Nanobody mutants against KstR2

The target is the HTH-type transcriptional repressor KstR2 from Bacteroidota.

Target sequence: MEFNDKQIDILLAAERLFATKGFDGTSVRDIANEANVNVAMINYYFGSKDKLLDTFFEWRVPDFMINVDELDLVGSAVNKIDVMVDRYVKSMNSHRKLYRVIAIESTLKQRMLISDAFKRLKMHNLEVIASIINTGIAEGVFKSGHDPVLIHSMMMGTFMNFQMNQVFLQDQLGIADDDGYGRYIETTLTEFIQKTIKALLTYEK

Starting nanobody, numbered sequentially along the chain: QLQLVESGGGLVQAGGSMRLSCAASRNVINILVGWHRQAPGKQRELVAKIFLTLALEADSVKGRFTISRDNTKNTVYLQMNSLKVEDTAVYYCAANDFTTGKEYWGQGTQVTVSS

Every structure and binding outcome here is computed, and none has been measured.

If the nanobody carried Thr99Tyr, would binding to the target suffer?

Result: Yes, binding is predicted to suffer. Thr99, in CDR3, rests against the target's Gly145, and their backbones share a hydrogen bond. With tyrosine, the nanobody cannot be placed reliably, perhaps because so close an approach leaves little room for a ring. The starting design remains the baseline, the best design so far.

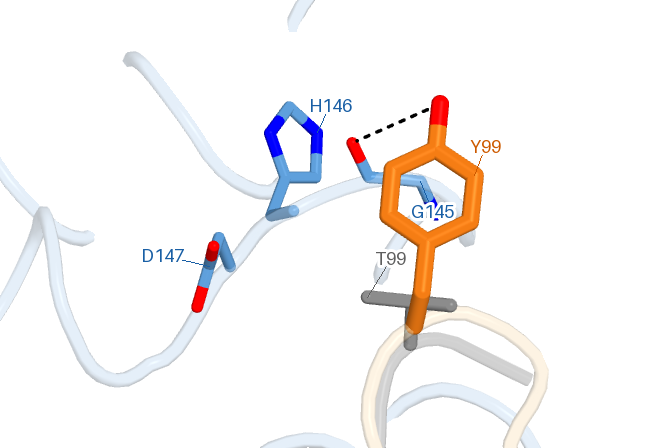
Thr99Tyr beside target Gly145, His146 and Asp147, with the old side chain gray, the new one orange and the target's residues blue. The close-ups each come from a single predicted structure, whose polar contacts are dashed; only those that persist from model to model count as bonds in the text.

Does Lys49Trp reduce the binder's affinity for the target?

Result: Yes, predicted affinity decreases. Lys49, in CDR2, lies against target Met123 and forms a salt bridge with target Glu127. Tryptophan is bulky and has no charge to pair with the glutamate, which may contribute, though the mutant's binding position is uncertain. Lysine stays.

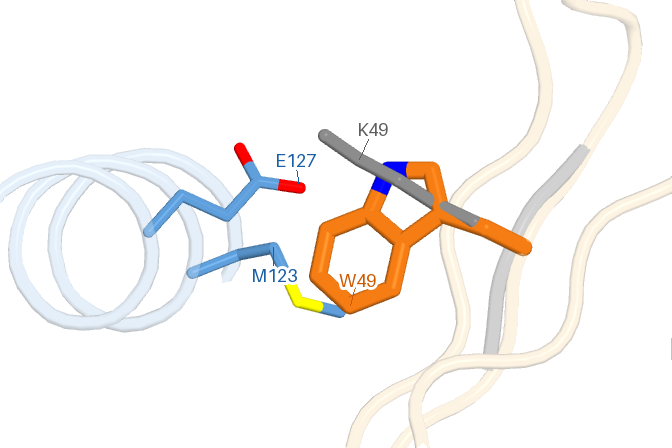
Lys49Trp laid onto the baseline's pose, with target Met123 and Glu127.

What is the verdict on Ala55Tyr?

Result: Neutral, with predicted binding about the same. Ala55, in CDR2, only grazes target Lys119, so it may have little to lose. The mutant yields no dependable model of the complex, however, and the contacts cannot explain the tie. The mutation is not kept.

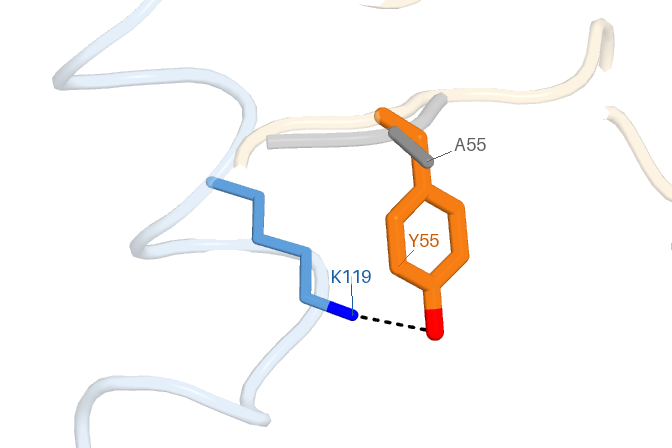
Ala55Tyr next to target Lys119.

If Lys49Arg were made, would binding suffer?

Result: Yes, it is expected to suffer. Arginine keeps the positive charge that lysine offers target Glu127, yet this mutant also lacks a trustworthy placement. Since tryptophan fares poorly too, the spot beside target Met123 may need lysine's slim shape as well as its charge. The baseline is unchanged.

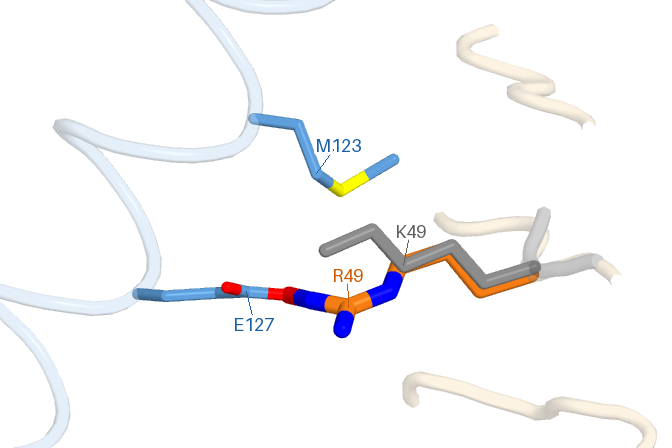
Lys49Arg with target Met123 and Glu127.

Does Leu52Tyr reduce affinity for the target?

Result: No, predicted affinity rises sharply. Leu52, in CDR2, touches only Val149 on the target. Tyrosine keeps that contact, settles against target Asp147 and hydrogen bonds to it. A ring tipped with a hydroxyl seems well suited to a hydrophobic residue with an acidic neighbor. This mutant becomes the baseline.

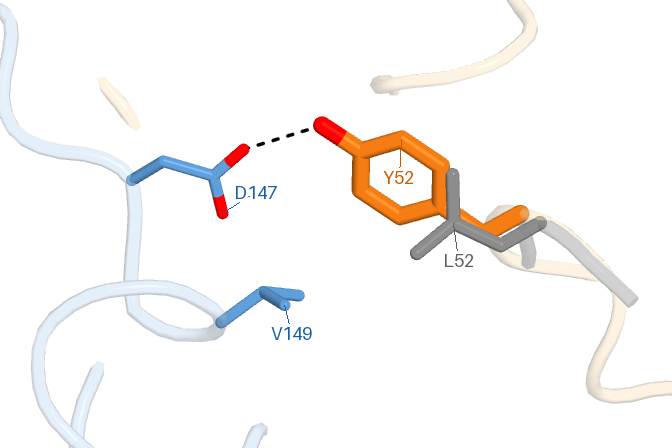
Leu52Tyr with target Asp147 and Val149.

What is the verdict on Leu54Ile?

Result: Neutral, as computed binding holds steady. In the current baseline, Leu54 of CDR2 lies along target Lys119, Lys122 and Met123, and isoleucine meets the same residues. The methionine and the hydrocarbon stems of the lysines apparently accept either branching pattern. The baseline keeps leucine.

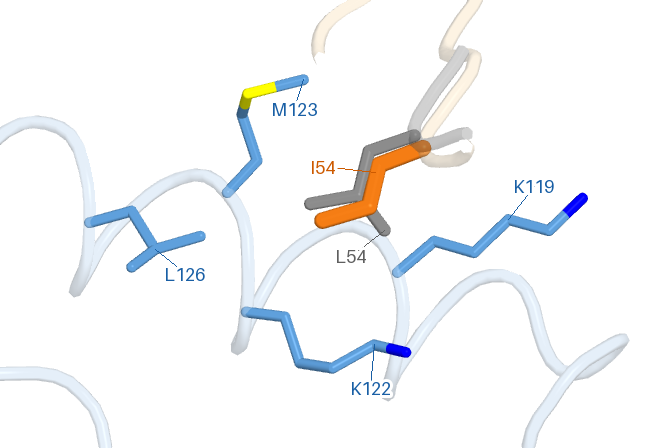
Leu54Ile among target Lys119, Lys122, Met123 and Leu126.

Would binding suffer if Leu32Ser were made?

Result: Yes, predicted binding suffers badly. Leu32, in CDR1, makes a hydrophobic contact with target Met123, whereas the serine mutant has no well-defined place on the target. A short polar side chain probably cannot cover the methionine as leucine does. Leucine stays.

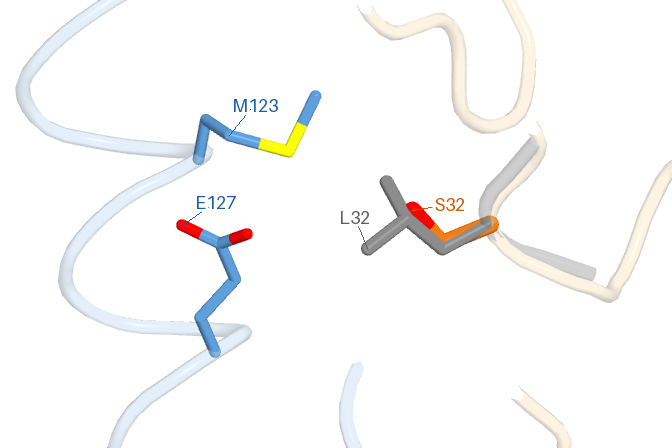
Leu32Ser laid onto the baseline's pose, with target Met123 and Glu127.

Does Phe98Val lower the nanobody's affinity?

Result: Yes, modelled affinity falls steeply. Phe98, in CDR3, spans target Glu127, Ala130 and Pro148, while valine reaches only the alanine and proline. The binder's Leu32 and Lys49 now press against Glu127, but this apparently does not replace the broad face of the ring. The mutation is dropped.

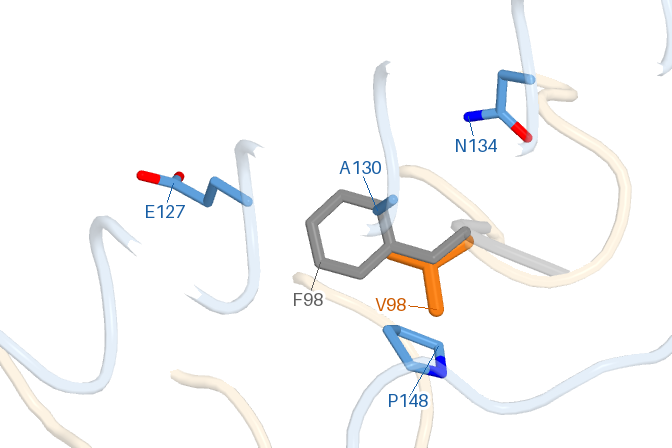
Phe98Val with target Glu127, Ala130, Asn134 and Pro148.

What is the verdict on Phe98His?

Result: Strongly detrimental to predicted binding. Histidine keeps the contact with target Ala130 but loses Glu127 and Pro148. The binder's Leu32 and Lys49 pick up packing against Glu127, while Leu32 leaves target Met123 and the binder's Phe51 leaves target Val149. A smaller, more polar ring seems inadequate here, and the baseline stands.

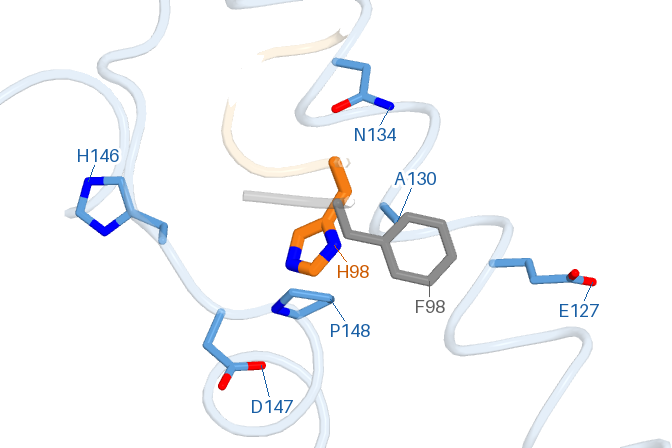
Phe98His with target residues including Glu127, Ala130 and Pro148.

If Phe51Met were made, would binding to the target suffer?

Result: Yes, a large loss is predicted. Phe51, in CDR2, covers a hydrophobic patch formed by target Met123, Leu126 and Val149. Methionine retains only Met123, although the binder's Leu32 gains contact with target Glu127. A flexible chain, even a hydrophobic one, seems unable to span the patch as a flat ring does. The mutation is not kept.

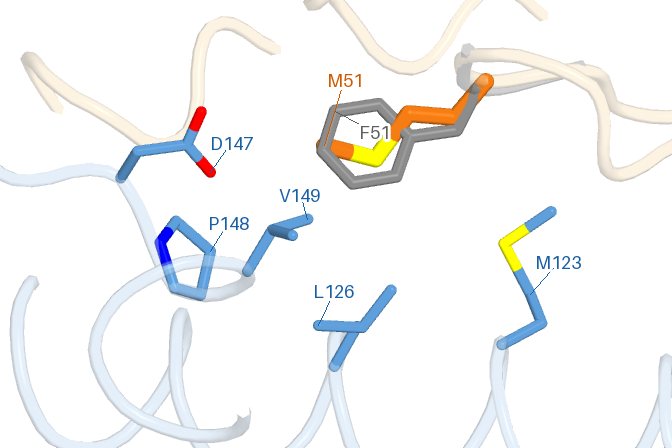
Phe51Met with target residues including Met123, Leu126 and Val149.

Does Phe98Trp reduce the binder's affinity?

Result: No, predicted affinity increases. Tryptophan preserves phenylalanine's contacts with target Glu127, Ala130 and Pro148 and extends to Leu126. Together with the valine and histidine results, this suggests that the site rewards a large, mostly nonpolar ring surface. The baseline is now Leu52Tyr + Phe98Trp.

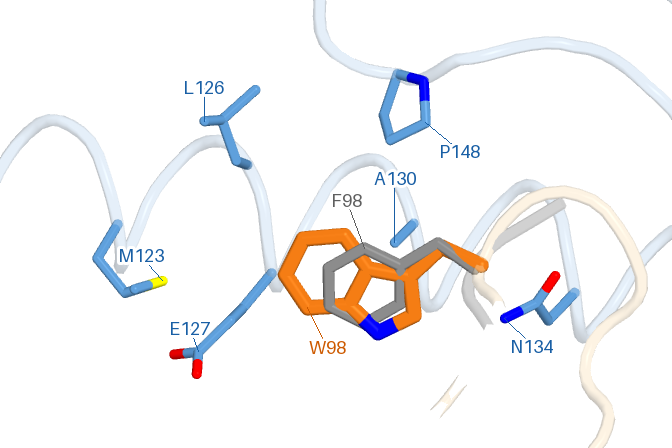
Phe98Trp with target residues including Leu126, Glu127, Ala130 and Pro148.

What is the verdict on Phe51Tyr?

Result: Beneficial to predicted binding. The ring still covers target Met123, Leu126 and Val149, and tyrosine adds a hydrogen bond to target Asp147. The gain probably comes from acquiring a polar partner without giving up hydrophobic contact. The baseline becomes Phe51Tyr + Leu52Tyr + Phe98Trp.

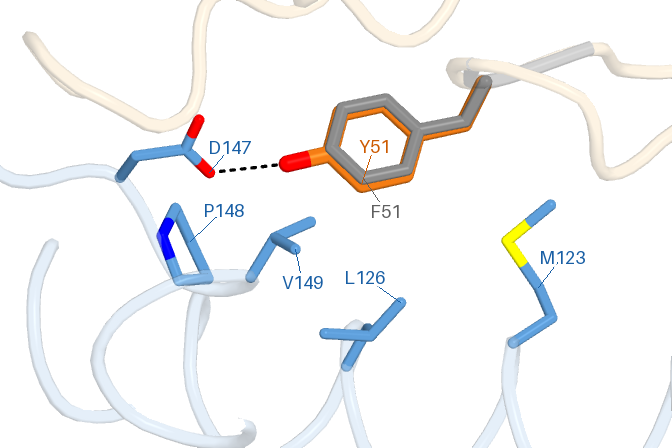
Phe51Tyr with target Met123, Leu126, Asp147, Pro148 and Val149.

Would binding suffer if Tyr51Arg were made?

Result: Yes, it is predicted to suffer greatly. Arginine forms a salt bridge with target Asp147 but abandons Met123, Leu126 and Val149. The binder's neighboring Tyr52 also loses its hold on Asp147 and Val149, hydrogen bond included. New contacts appear from binder Leu32 to target Glu127 and from binder Trp98 to target Met123, along with a hydrogen bond from the backbone of binder Gly101 to target Asn134. These seem a poor trade for what both rings provide, and Tyr51 stays.

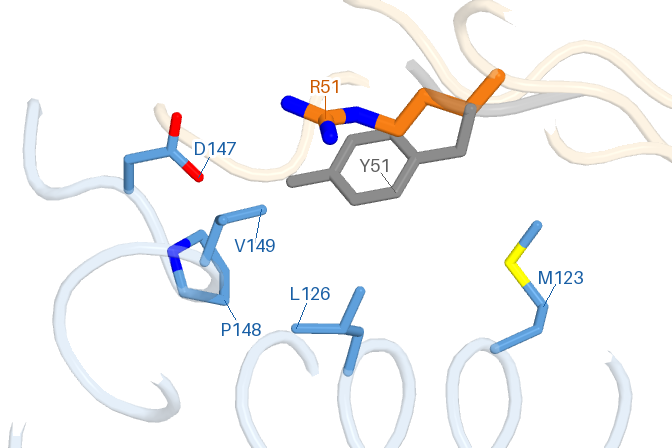
Tyr51Arg with target Met123, Leu126, Asp147, Pro148 and Val149.

Does Tyr52Lys reduce affinity for the target?

Result: Yes, computed affinity drops a long way. Lysine still touches target Val149, but exchanges tyrosine's hydrogen bond and close fit with target Asp147 for a salt bridge. The backbone of binder Gly101 again bonds to target Asn134. The charge pair may not repay the loss of the ring and the cost of stripping water from lysine. The baseline stands.

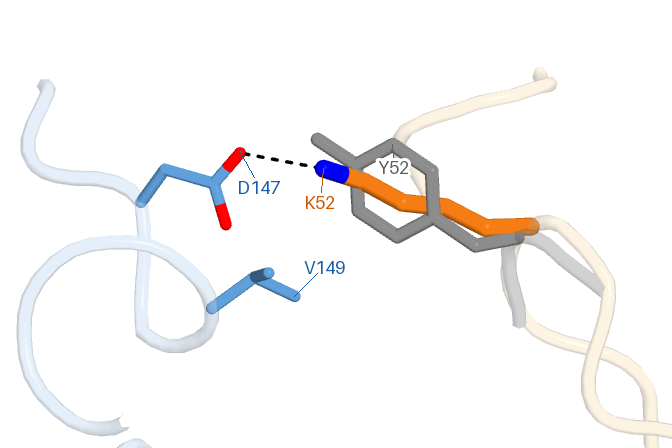
Tyr52Lys with target Asp147 and Val149.

What is the verdict on Tyr52His?

Result: Detrimental in the prediction. Histidine merely brushes target Asp147, losing the hydrogen bond and the contact with target Val149, and binder Tyr51 slips off target Leu126. Binder Trp98 gains target Met123, and the bond from binder Gly101 to target Asn134 appears here too. Histidine is probably too short to do tyrosine's job, and Tyr52 stays.

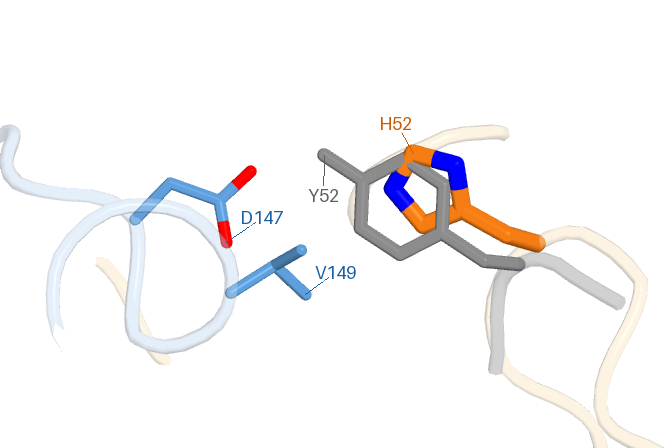
Tyr52His with target Asp147 and Val149.

Which design comes out best overall?

Phe51Tyr + Leu52Tyr + Phe98Trp is predicted to bind far better than the starting nanobody, and its interface is modelled with confidence.

Its sequence: QLQLVESGGGLVQAGGSMRLSCAASRNVINILVGWHRQAPGKQRELVAKIYYTLALEADSVKGRFTISRDNTKNTVYLQMNSLKVEDTAVYYCAANDWTTGKEYWGQGTQVTVSS

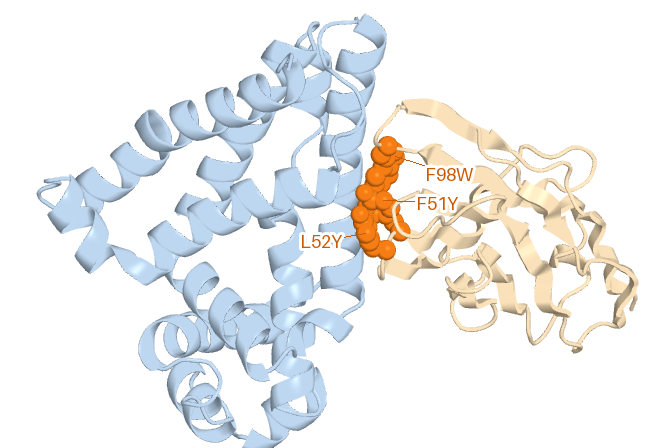
The whole final complex, with the target pale blue, the binder pale orange and the side chains that differ from the start as orange spheres.

What does this target want from a binder?

The predictions favor large aromatic side chains over the target's Met123, Leu126, Ala130, Pro148 and Val149. Tryptophan does best of the residues tried at binder position 98. Tyrosine does best at 51 and 52, where each combines hydrophobic contact with a hydrogen bond to target Asp147.

Around those rings, they favor keeping the binder's Leu32 against target Met123, its Lys49 paired with target Glu127, and its Thr99 close to target Gly145. Binder position 54 accepts leucine or isoleucine. Binder Leu56 contacts target Lys119, Arg120 and Met123, and framework Lys62 forms a salt bridge with target Asp116 near the like-charged Arg120, but neither position is tested.

The predictions weigh against smaller or nonaromatic replacements for the rings at 51, 52 and 98, a small polar residue at 32, and added bulk at 49 or 99. They also discourage trading either tyrosine for a positive charge, since modelled binding falls sharply even when a salt bridge to target Asp147 forms.